A tyrosine stands out at this site on CitB, a transcriptional regulatory protein of Klebsiella pneumoniae. The first and third helices of a 67-residue minibinder meet around it and extend along a neighboring target helix that offers both nonpolar and acidic side chains. All structures and binding outcomes described here are computed predictions, and none comes from an assay.

Target sequence: MDSITTLIVEDEPMLAEILVDNIKQFPQFDVIGIADKLESARKQLRLYQPQLILLDNFLPDGKGIDLIRHAVSTHYKGRIIFITADNHMETISEALRLGVFDYLIKPVHYQRLQHTLERFARYRSSLRSSEQASQLHVDALFNIQAREQTEPASAPLRGIDESTFQRVLQLFADPTVVHTADSLARILGSSKTTARRYLEQGVKNDFLEAEISYGKVGRPERIYHGKQTYPEQR

Starting binder: MSARSDRIYDEAVRLLNQYLAENDEEALERALEAVKEIPPKQRRKILLMAYFFSGDEGLKQRFKDAR

Predicted complex (target, then binder):
């Protein structure tokens, strides 16, 4: 079973050491180098061709995002995960455009690191299963990546399918979008009762808000929209 | 950095990670005992690891106090 060769790019020596020692607890991963600056990272990328780079954006000789640009320009075939204190949307947007596998903002909760490493291992295993892909295989690969960025914390209630619940939440990604149990039932191809279960679960889990709309024809109607989240909510 | 202290250190890392993943308080107590038996540099790594992976100053302080 082939190990995932990993380069750590982190200029703080003790932090680099604790990352190495923690990642050693994951048997799929093999840390083959540490770079404390951008210049060293470029050399080690060229020399070792690591399958994964764990990258800080703040380095003494430049920004880690420039390593990604370099990697793209040289047709690097591995993937990159940011682990950084940089929380500026400009950096995050650029990282997304450049196709990084994940972006972890320091301080990094252990479960979040564990989850992204496990997802990367599944992703890599899926890529190696065949030379050609069916549409089903392609969808599975993209689902692995998308699910890793938005994973909900709570277990689903009985009678709720988790993949369908995630589809429902995605319909509300735009906070101006409004649905009722009836409109959602139409979209899902389900009963109104089933759609209401998903909507009320979203409200219970604090992803959705519900309001009573008093229509002119007498009966109030419960309408649902996505919850607006401020940064202080984390 | 003996082979014995390295094994104890690796077990402390595993126990800390078990606590951080599952809120396993017995794992945390075992990790706190283990750090008393490893060299200062390895203890410092566990302390920083606890803070880095939780953001919890209280947890960091518990490992600092366990010496």

The tyrosine is the target's Tyr110, and the binder's Asn17, Leu20, Ala21 and Phe53 lie against it. Nearby, binder helix 3 covers the target's Met14, Leu15 and Ile18 and pairs lysines with its Glu17 and Asp21. A script chooses the edits, and each mutant is made from and compared with the current lead, the best design up to that point.

The first mutant carries Leu48Phe, in helix 3, where the leucine rests on the target's Met14. Predicted affinity increases, and this becomes the current lead. The phenylalanine keeps Met14 and also reaches the target's Leu15 and Ile18, so the broader side chain probably covers more of this nonpolar patch.

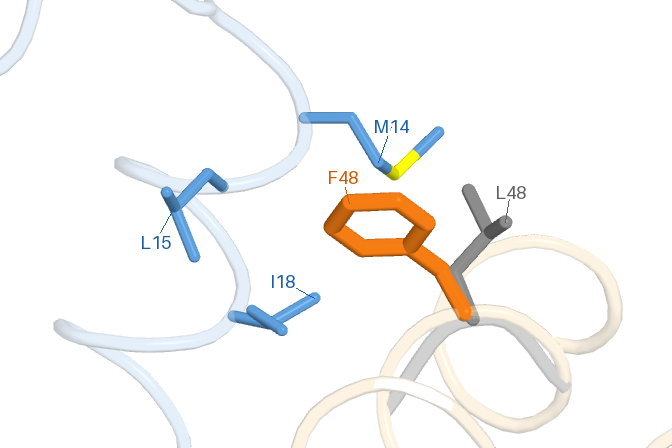
Leu48Phe, with the old side chain in gray, the new one in orange, and the target's Met14, Leu15 and Ile18 in blue. These views use one predicted model apiece and draw its polar contacts as dashes; the text follows the consensus of the predictions, so the two can differ.

Val13Ile lengthens a helix 1 side chain that leans on the target's Gln25. The mutant is far less likely to bind, by the model, and is discarded. No reliable pose emerges, so there are no contacts to explain why one added carbon costs so much.

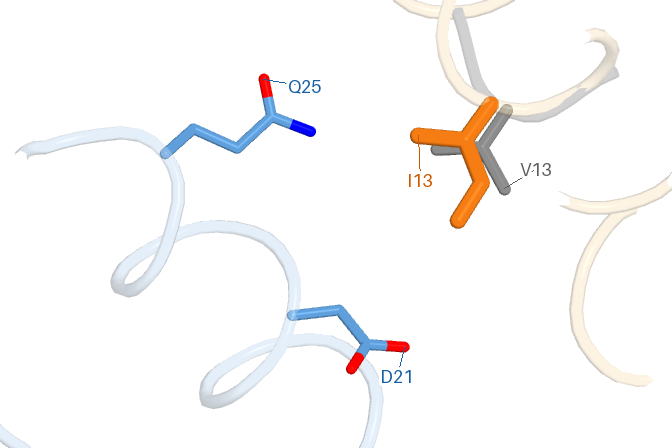
Val13Ile beside the target's Asp21 and Gln25.

Asn23Gly removes the side chain of a binder loop residue that has no regular partner on the target. Predicted affinity is about unchanged, and the edit is not kept. The pose shifts, with the glycine backbone hydrogen-bonding to the target's Arg196 and the binder's Tyr19 meeting the target's Arg222. Added contacts evidently need not add up to an advantage.

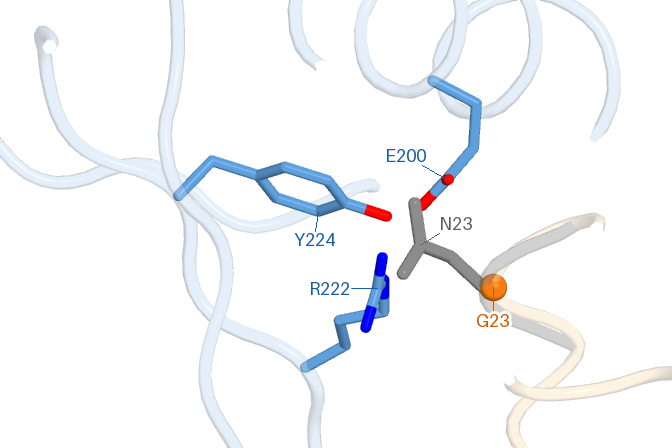
Asn23Gly with the target's Glu200, Arg222 and Tyr224.

Ser54Thr adds a methyl group to a helix 3 residue that grazes the target's His109. The result is probably inferior by the score, so serine stays. Threonine comes no more firmly into contact, while the binder shifts and its Phe53 loses a backbone hydrogen bond to the target's Tyr110. A branched side chain here may disturb that main-chain pairing.

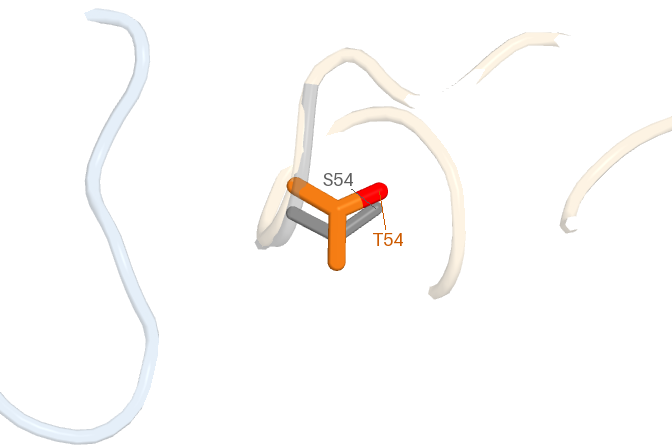
Ser54Thr, with no target residue near enough to be drawn.

Arg44Glu reverses a charge in helix 3, where the arginine only brushes the target's Met14. The edit is predicted to be helpful and is carried forward. Glutamate settles against Met14, and the binder's Asn23 and Asp24 reach the target's Arg222 and Arg196, respectively. No salt bridge appears at position 44, so the benefit may come from removing a long, positively charged side chain.

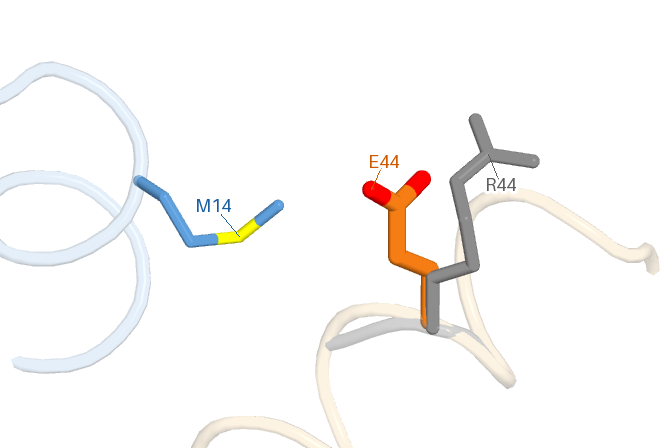
Arg44Glu next to the target's Met14.

Phe53Ile replaces a helix 3 ring lying among the target's Ile18, Asn22, Tyr110 and Leu113, at the residue whose backbone bonds to that of Tyr110. Predicted affinity decreases sharply, and phenylalanine is retained. The binder can no longer be placed with confidence. A shorter, branched side chain presumably cannot fill the ring's space, however hydrophobic it is.

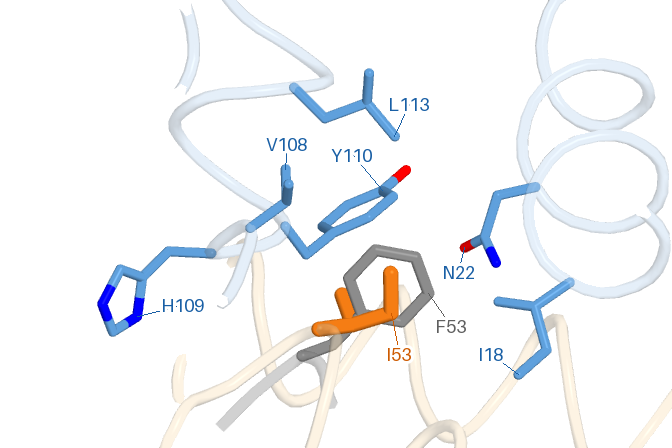
Phe53Ile among the target's Ile18, Asn22, Tyr110 and Leu113.

Met1Ser/Lys41Tyr alters the binder's first residue and a lysine in helix 3. Neither holds a steady target contact in the current lead, although the lysine pairs with the target's Glu17 in the starting design. The mutant is slightly superior by the score, and both edits are kept. Tyr41 lies against the target's Met14 and Glu17 and hydrogen-bonds to the latter, while Ser1 finds no partner. The tyrosine is the likelier contributor, but the edits are not tested apart.

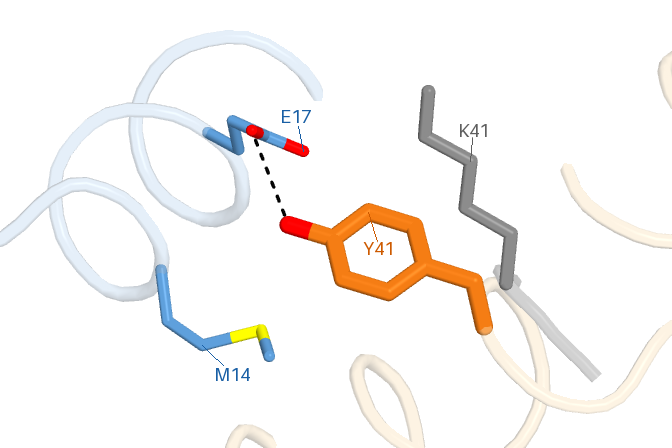
Lys41Tyr with the target's Met14 and Glu17.

Glu44Phe puts a ring in place of the helix 3 glutamate, which now only skims the target's Met14. The edit is predicted to be harmless but brings no gain, and glutamate remains. Phenylalanine presses on Met14, while the salt bridge from the binder's Asp10 to the target's Lys24 disappears. That an acid and a ring serve about equally suggests that the earlier gain here comes from losing arginine.

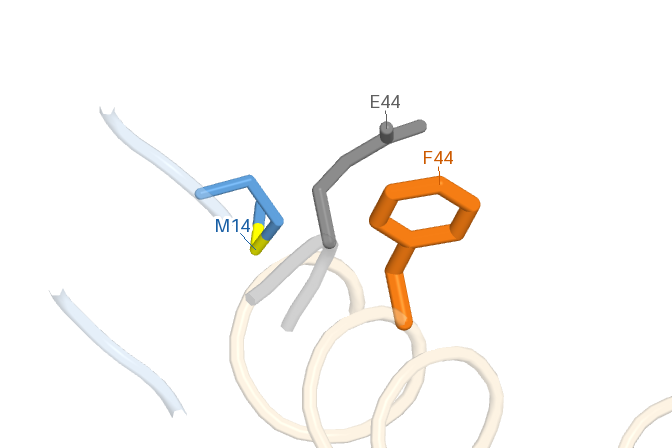
Glu44Phe beside the target's Met14.

Val13Ile is tried again on the updated binder, whose helix 1 valine still touches the target's Gln25. This mutant is about as likely to bind as the current lead, by the model, and is not adopted. Isoleucine keeps the contact, and the binder's Arg14 adds a hydrogen bond to Gln25. The contrast with the first attempt suggests that an edit's effect can depend on distant parts of the sequence.

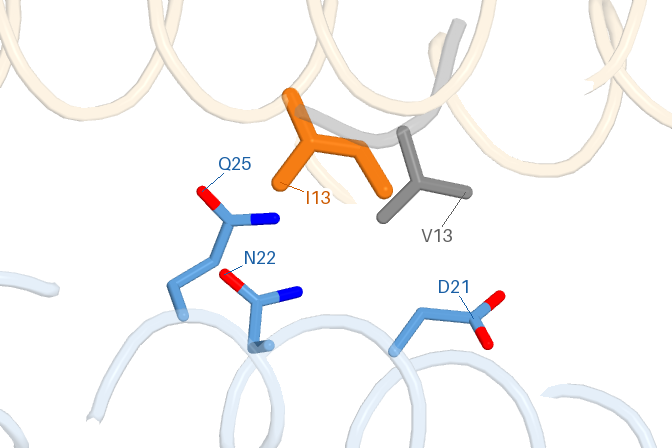
Val13Ile with the target's Asp21, Asn22 and Gln25.

Ala34Gly/Phe48Leu changes a helix 2 alanine with no lasting target contact, along with the helix 3 ring that spans the target's Met14, Leu15 and Ile18. Predicted affinity decreases, and neither edit is kept. Leucine misses Leu15, the pose shifts, and the binder's Tyr9 leaves the target's Asp21. Reduced nonpolar coverage could be responsible, as could glycine's tendency to loosen a helix.

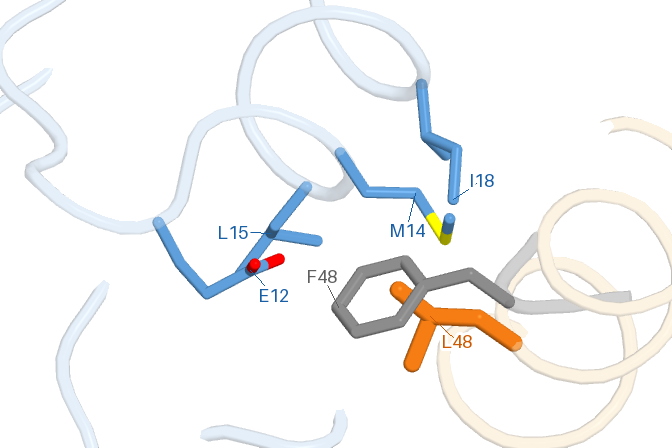
Phe48Leu with the target's Glu12, Met14, Leu15 and Ile18.

Leu47Ala/Phe48Leu removes the same ring and shortens its helix 3 neighbor, which makes no consistent contact with the target. The mutant is about level by the score, and the current lead stands. Leu48 touches only the target's Met14, and in a shifted pose the binder's Ala21 and Glu22 make backbone hydrogen bonds to the target's Thr193 and Ser191. These bonds, or the alanine at position 47, may offset the loss of the ring.

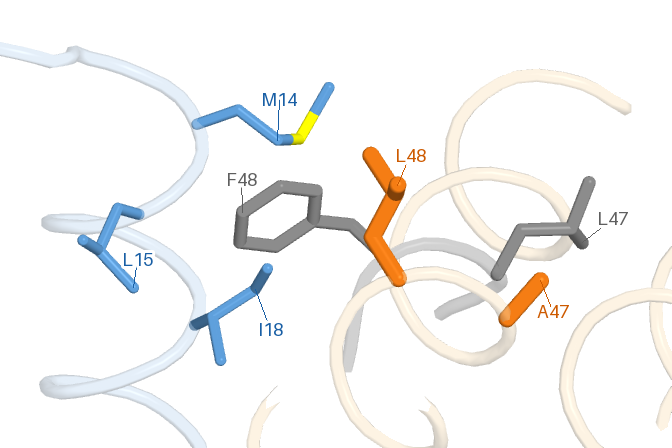
Leu47Ala/Phe48Leu with the target's Met14, Leu15 and Ile18.

Tyr9Asn exchanges a helix 1 tyrosine that both lies against the target's Asp21 and hydrogen-bonds to it. The edit is predicted to be very harmful and is dropped. Asparagine scarcely reaches Asp21, the binder's Val13 leaves the target's Gln25, and the binder's Lys45 loses the target's Met14 and Glu17. Tyrosine's reach and flat ring appear to support this whole stretch of interface in a way that a short polar group cannot.

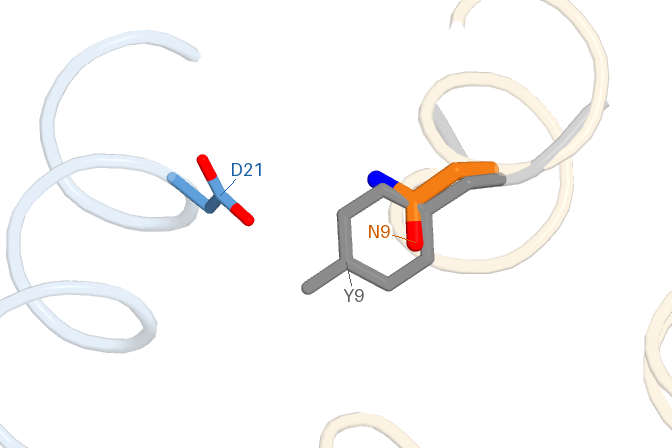
Tyr9Asn next to the target's Asp21.

Ala21Asn enlarges a helix 1 residue that sits against the target's Tyr110 and makes a backbone hydrogen bond to its Gln111. The mutant is less likely to bind, by the model, so alanine stays. Asparagine keeps Tyr110 but trades the Gln111 bond for one to the target's Gln114. A small, helix-favoring residue probably suits this close approach better.

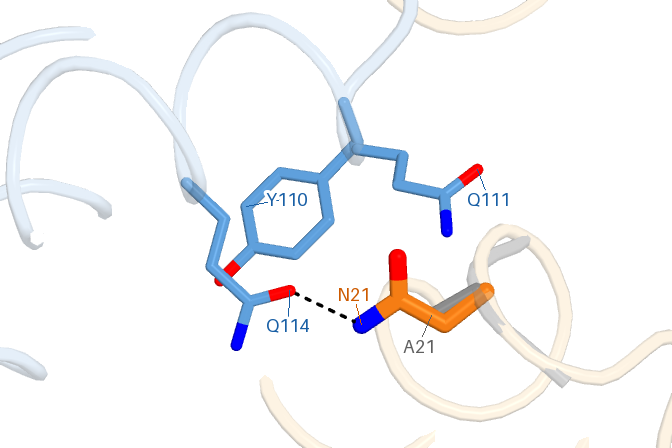
Ala21Asn with the target's Tyr110, Gln111 and Gln114.

Lys45Tyr replaces a helix 3 lysine that runs along the target's Met14 and Ile18 and forms salt bridges with its Glu17 and Asp21. The result is far inferior by the score and is set aside. It yields no dependable pose. Tyrosine cannot supply the positive charge that complements these acids, and its rigid ring may also fit poorly where a flexible chain lies.

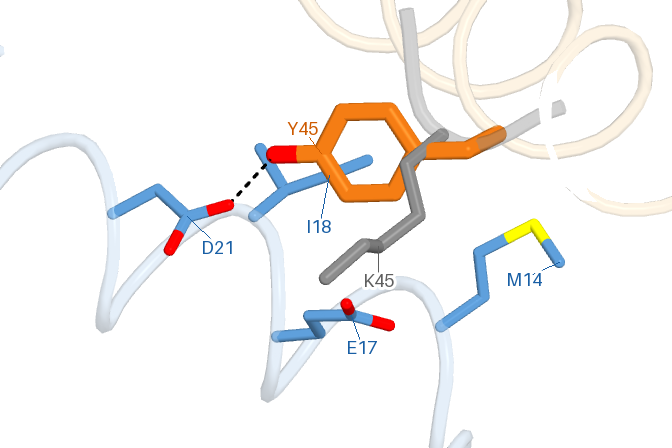
Lys45Tyr among the target's Met14, Glu17, Ile18 and Asp21.

Arg62Tyr falls in helix 4, where the arginine has no settled contact with the target. Predicted affinity holds about steady, and the edit is not carried forward. The ring meets the target's Tyr214 and Pro220, while the binder's Asp10 loses its salt bridge to the target's Lys24. Gain and loss may cancel, or this outlying surface may contribute little.

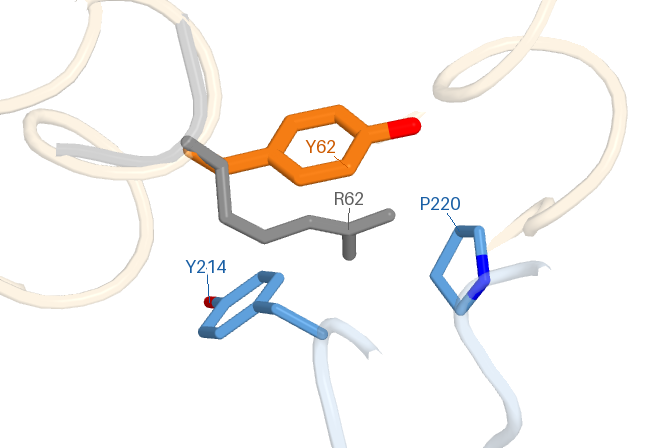
Arg62Tyr beside the target's Tyr214 and Pro220.

Asp10Glu lengthens the helix 1 acid that forms that bridge to the target's Lys24. The edit is predicted to be harmful, and aspartate is retained. Glutamate loses the bridge and merely grazes the target's Gln25. Since the charge is the same, its placement seems to matter, although other mutants lose this bridge without a net penalty, so the explanation is partial.

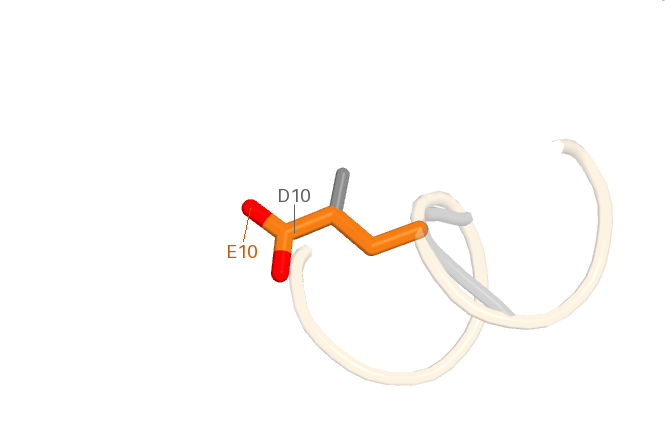
Asp10Glu, with no target residue close enough to appear.

Pro39Ala/Leu47Ala places alanines in a binder loop and in helix 3, replacing residues that do not steadily touch the target. Predicted affinity increases, and the mutant becomes the current lead. Neither alanine gains a partner, but the binder's Met49 now touches the target's Asn22, and the binder's Lys45 lies against the target's Glu17 and leaves its Ile18. The effect is probably indirect, perhaps a change in how helix 3 is seated, and neither edit can be credited alone.

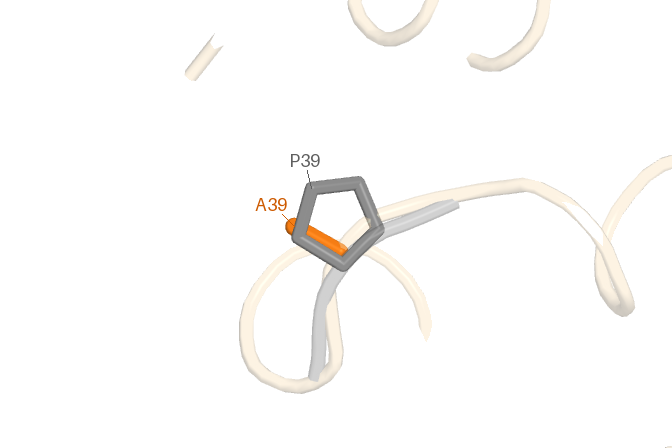
Pro39Ala, with no target residue within drawing range.

Tyr41Phe/Arg62Phe removes the hydroxyl from the helix 3 tyrosine, which covers the target's Met14 and hydrogen-bonds to its Glu17, and replaces the helix 4 arginine, now resting on the target's Tyr214. The pair is inferior by the score and is discarded. Phe41 keeps no steady contact, whereas Phe62 touches the target's Ile212 and Tyr214. Because a ring at position 62 is tolerated in Arg62Tyr, the missing hydroxyl is the more plausible cause, though it is not isolated.

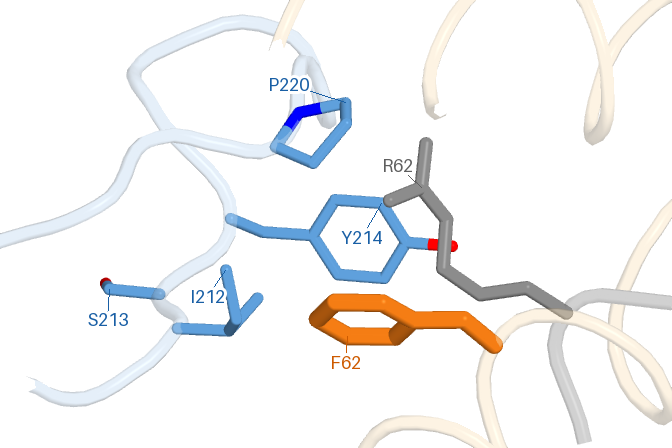
Arg62Phe with the target's Ile212, Ser213, Tyr214 and Pro220.

Phe52Leu substitutes for a helix 3 ring set among the target's Leu15, Ile18, Lys106 and Val108. By the model, the mutant is far less likely to bind, and phenylalanine stays. Leucine makes only glancing contacts, and the binder's Phe48 and Met49 lose the target's Leu15 and Asn22, respectively. The smaller side chain probably underfills the site and unsettles its neighbors.

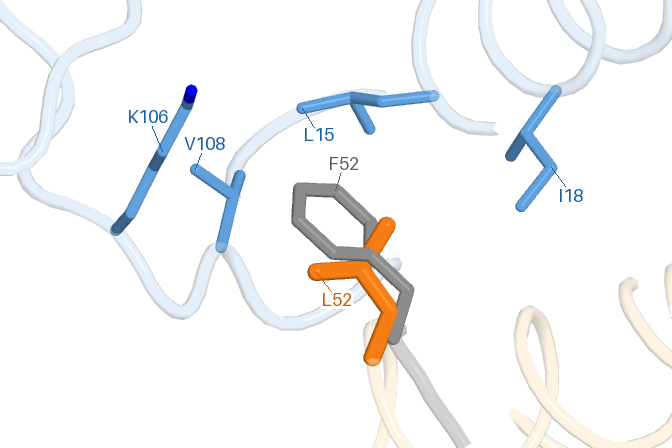
Phe52Leu among the target's Leu15, Ile18, Lys106 and Val108.

The best design overall is Met1Ser/Pro39Ala/Lys41Tyr/Arg44Glu/Leu47Ala/Leu48Phe. It is far superior to the starting binder by the score, and its interface is predicted with confidence.

Final binder: SSARSDRIYDEAVRLLNQYLAENDEEALERALEAVKEIAPYQREKIAFMAYFFSGDEGLKQRFKDAR

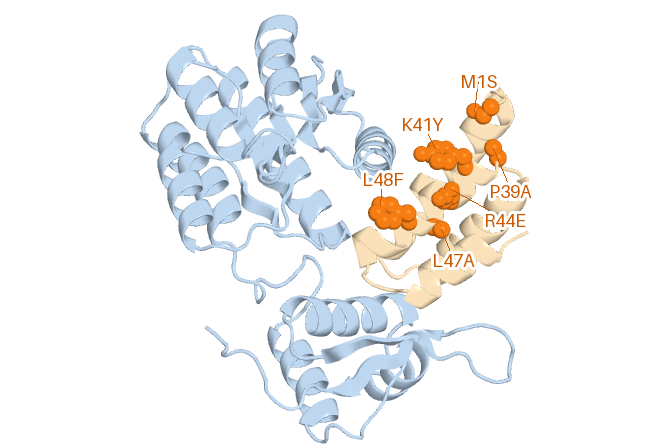
The final complex, with the target in pale blue, the binder in pale orange, and side chains that differ from the start as orange spheres.

Against this target, the predictions favor an aromatic face on binder helix 3. Phe52 fits among the target's Leu15, Ile18 and Val108, Phe53 lies against its Tyr110 and Leu113 with a backbone hydrogen bond to Tyr110, and Phe48 extends the cover to its Met14. The smaller aliphatic replacements tried at binder positions 52 and 53 are heavily disfavored, while position 48 is more forgiving.

Beside this core, the predictions favor polar groups with suitable charge and reach. The binder's Lys45 bridges the target's Glu17 and Asp21, and binder tyrosines 41 and 9 hydrogen-bond to those same acids. The binder's short Asp10 pairs with the target's Lys24, and its small Ala21 sits close to the target's Tyr110. Arginine at binder position 44 is best avoided, as is probably threonine at 54, while alanines at 39 and 47 are favored together. Extra contacts from the loop after helix 1 or from helix 4 bring no clear predicted gain by themselves, and should not be bought at the expense of the aromatic core or its polar border.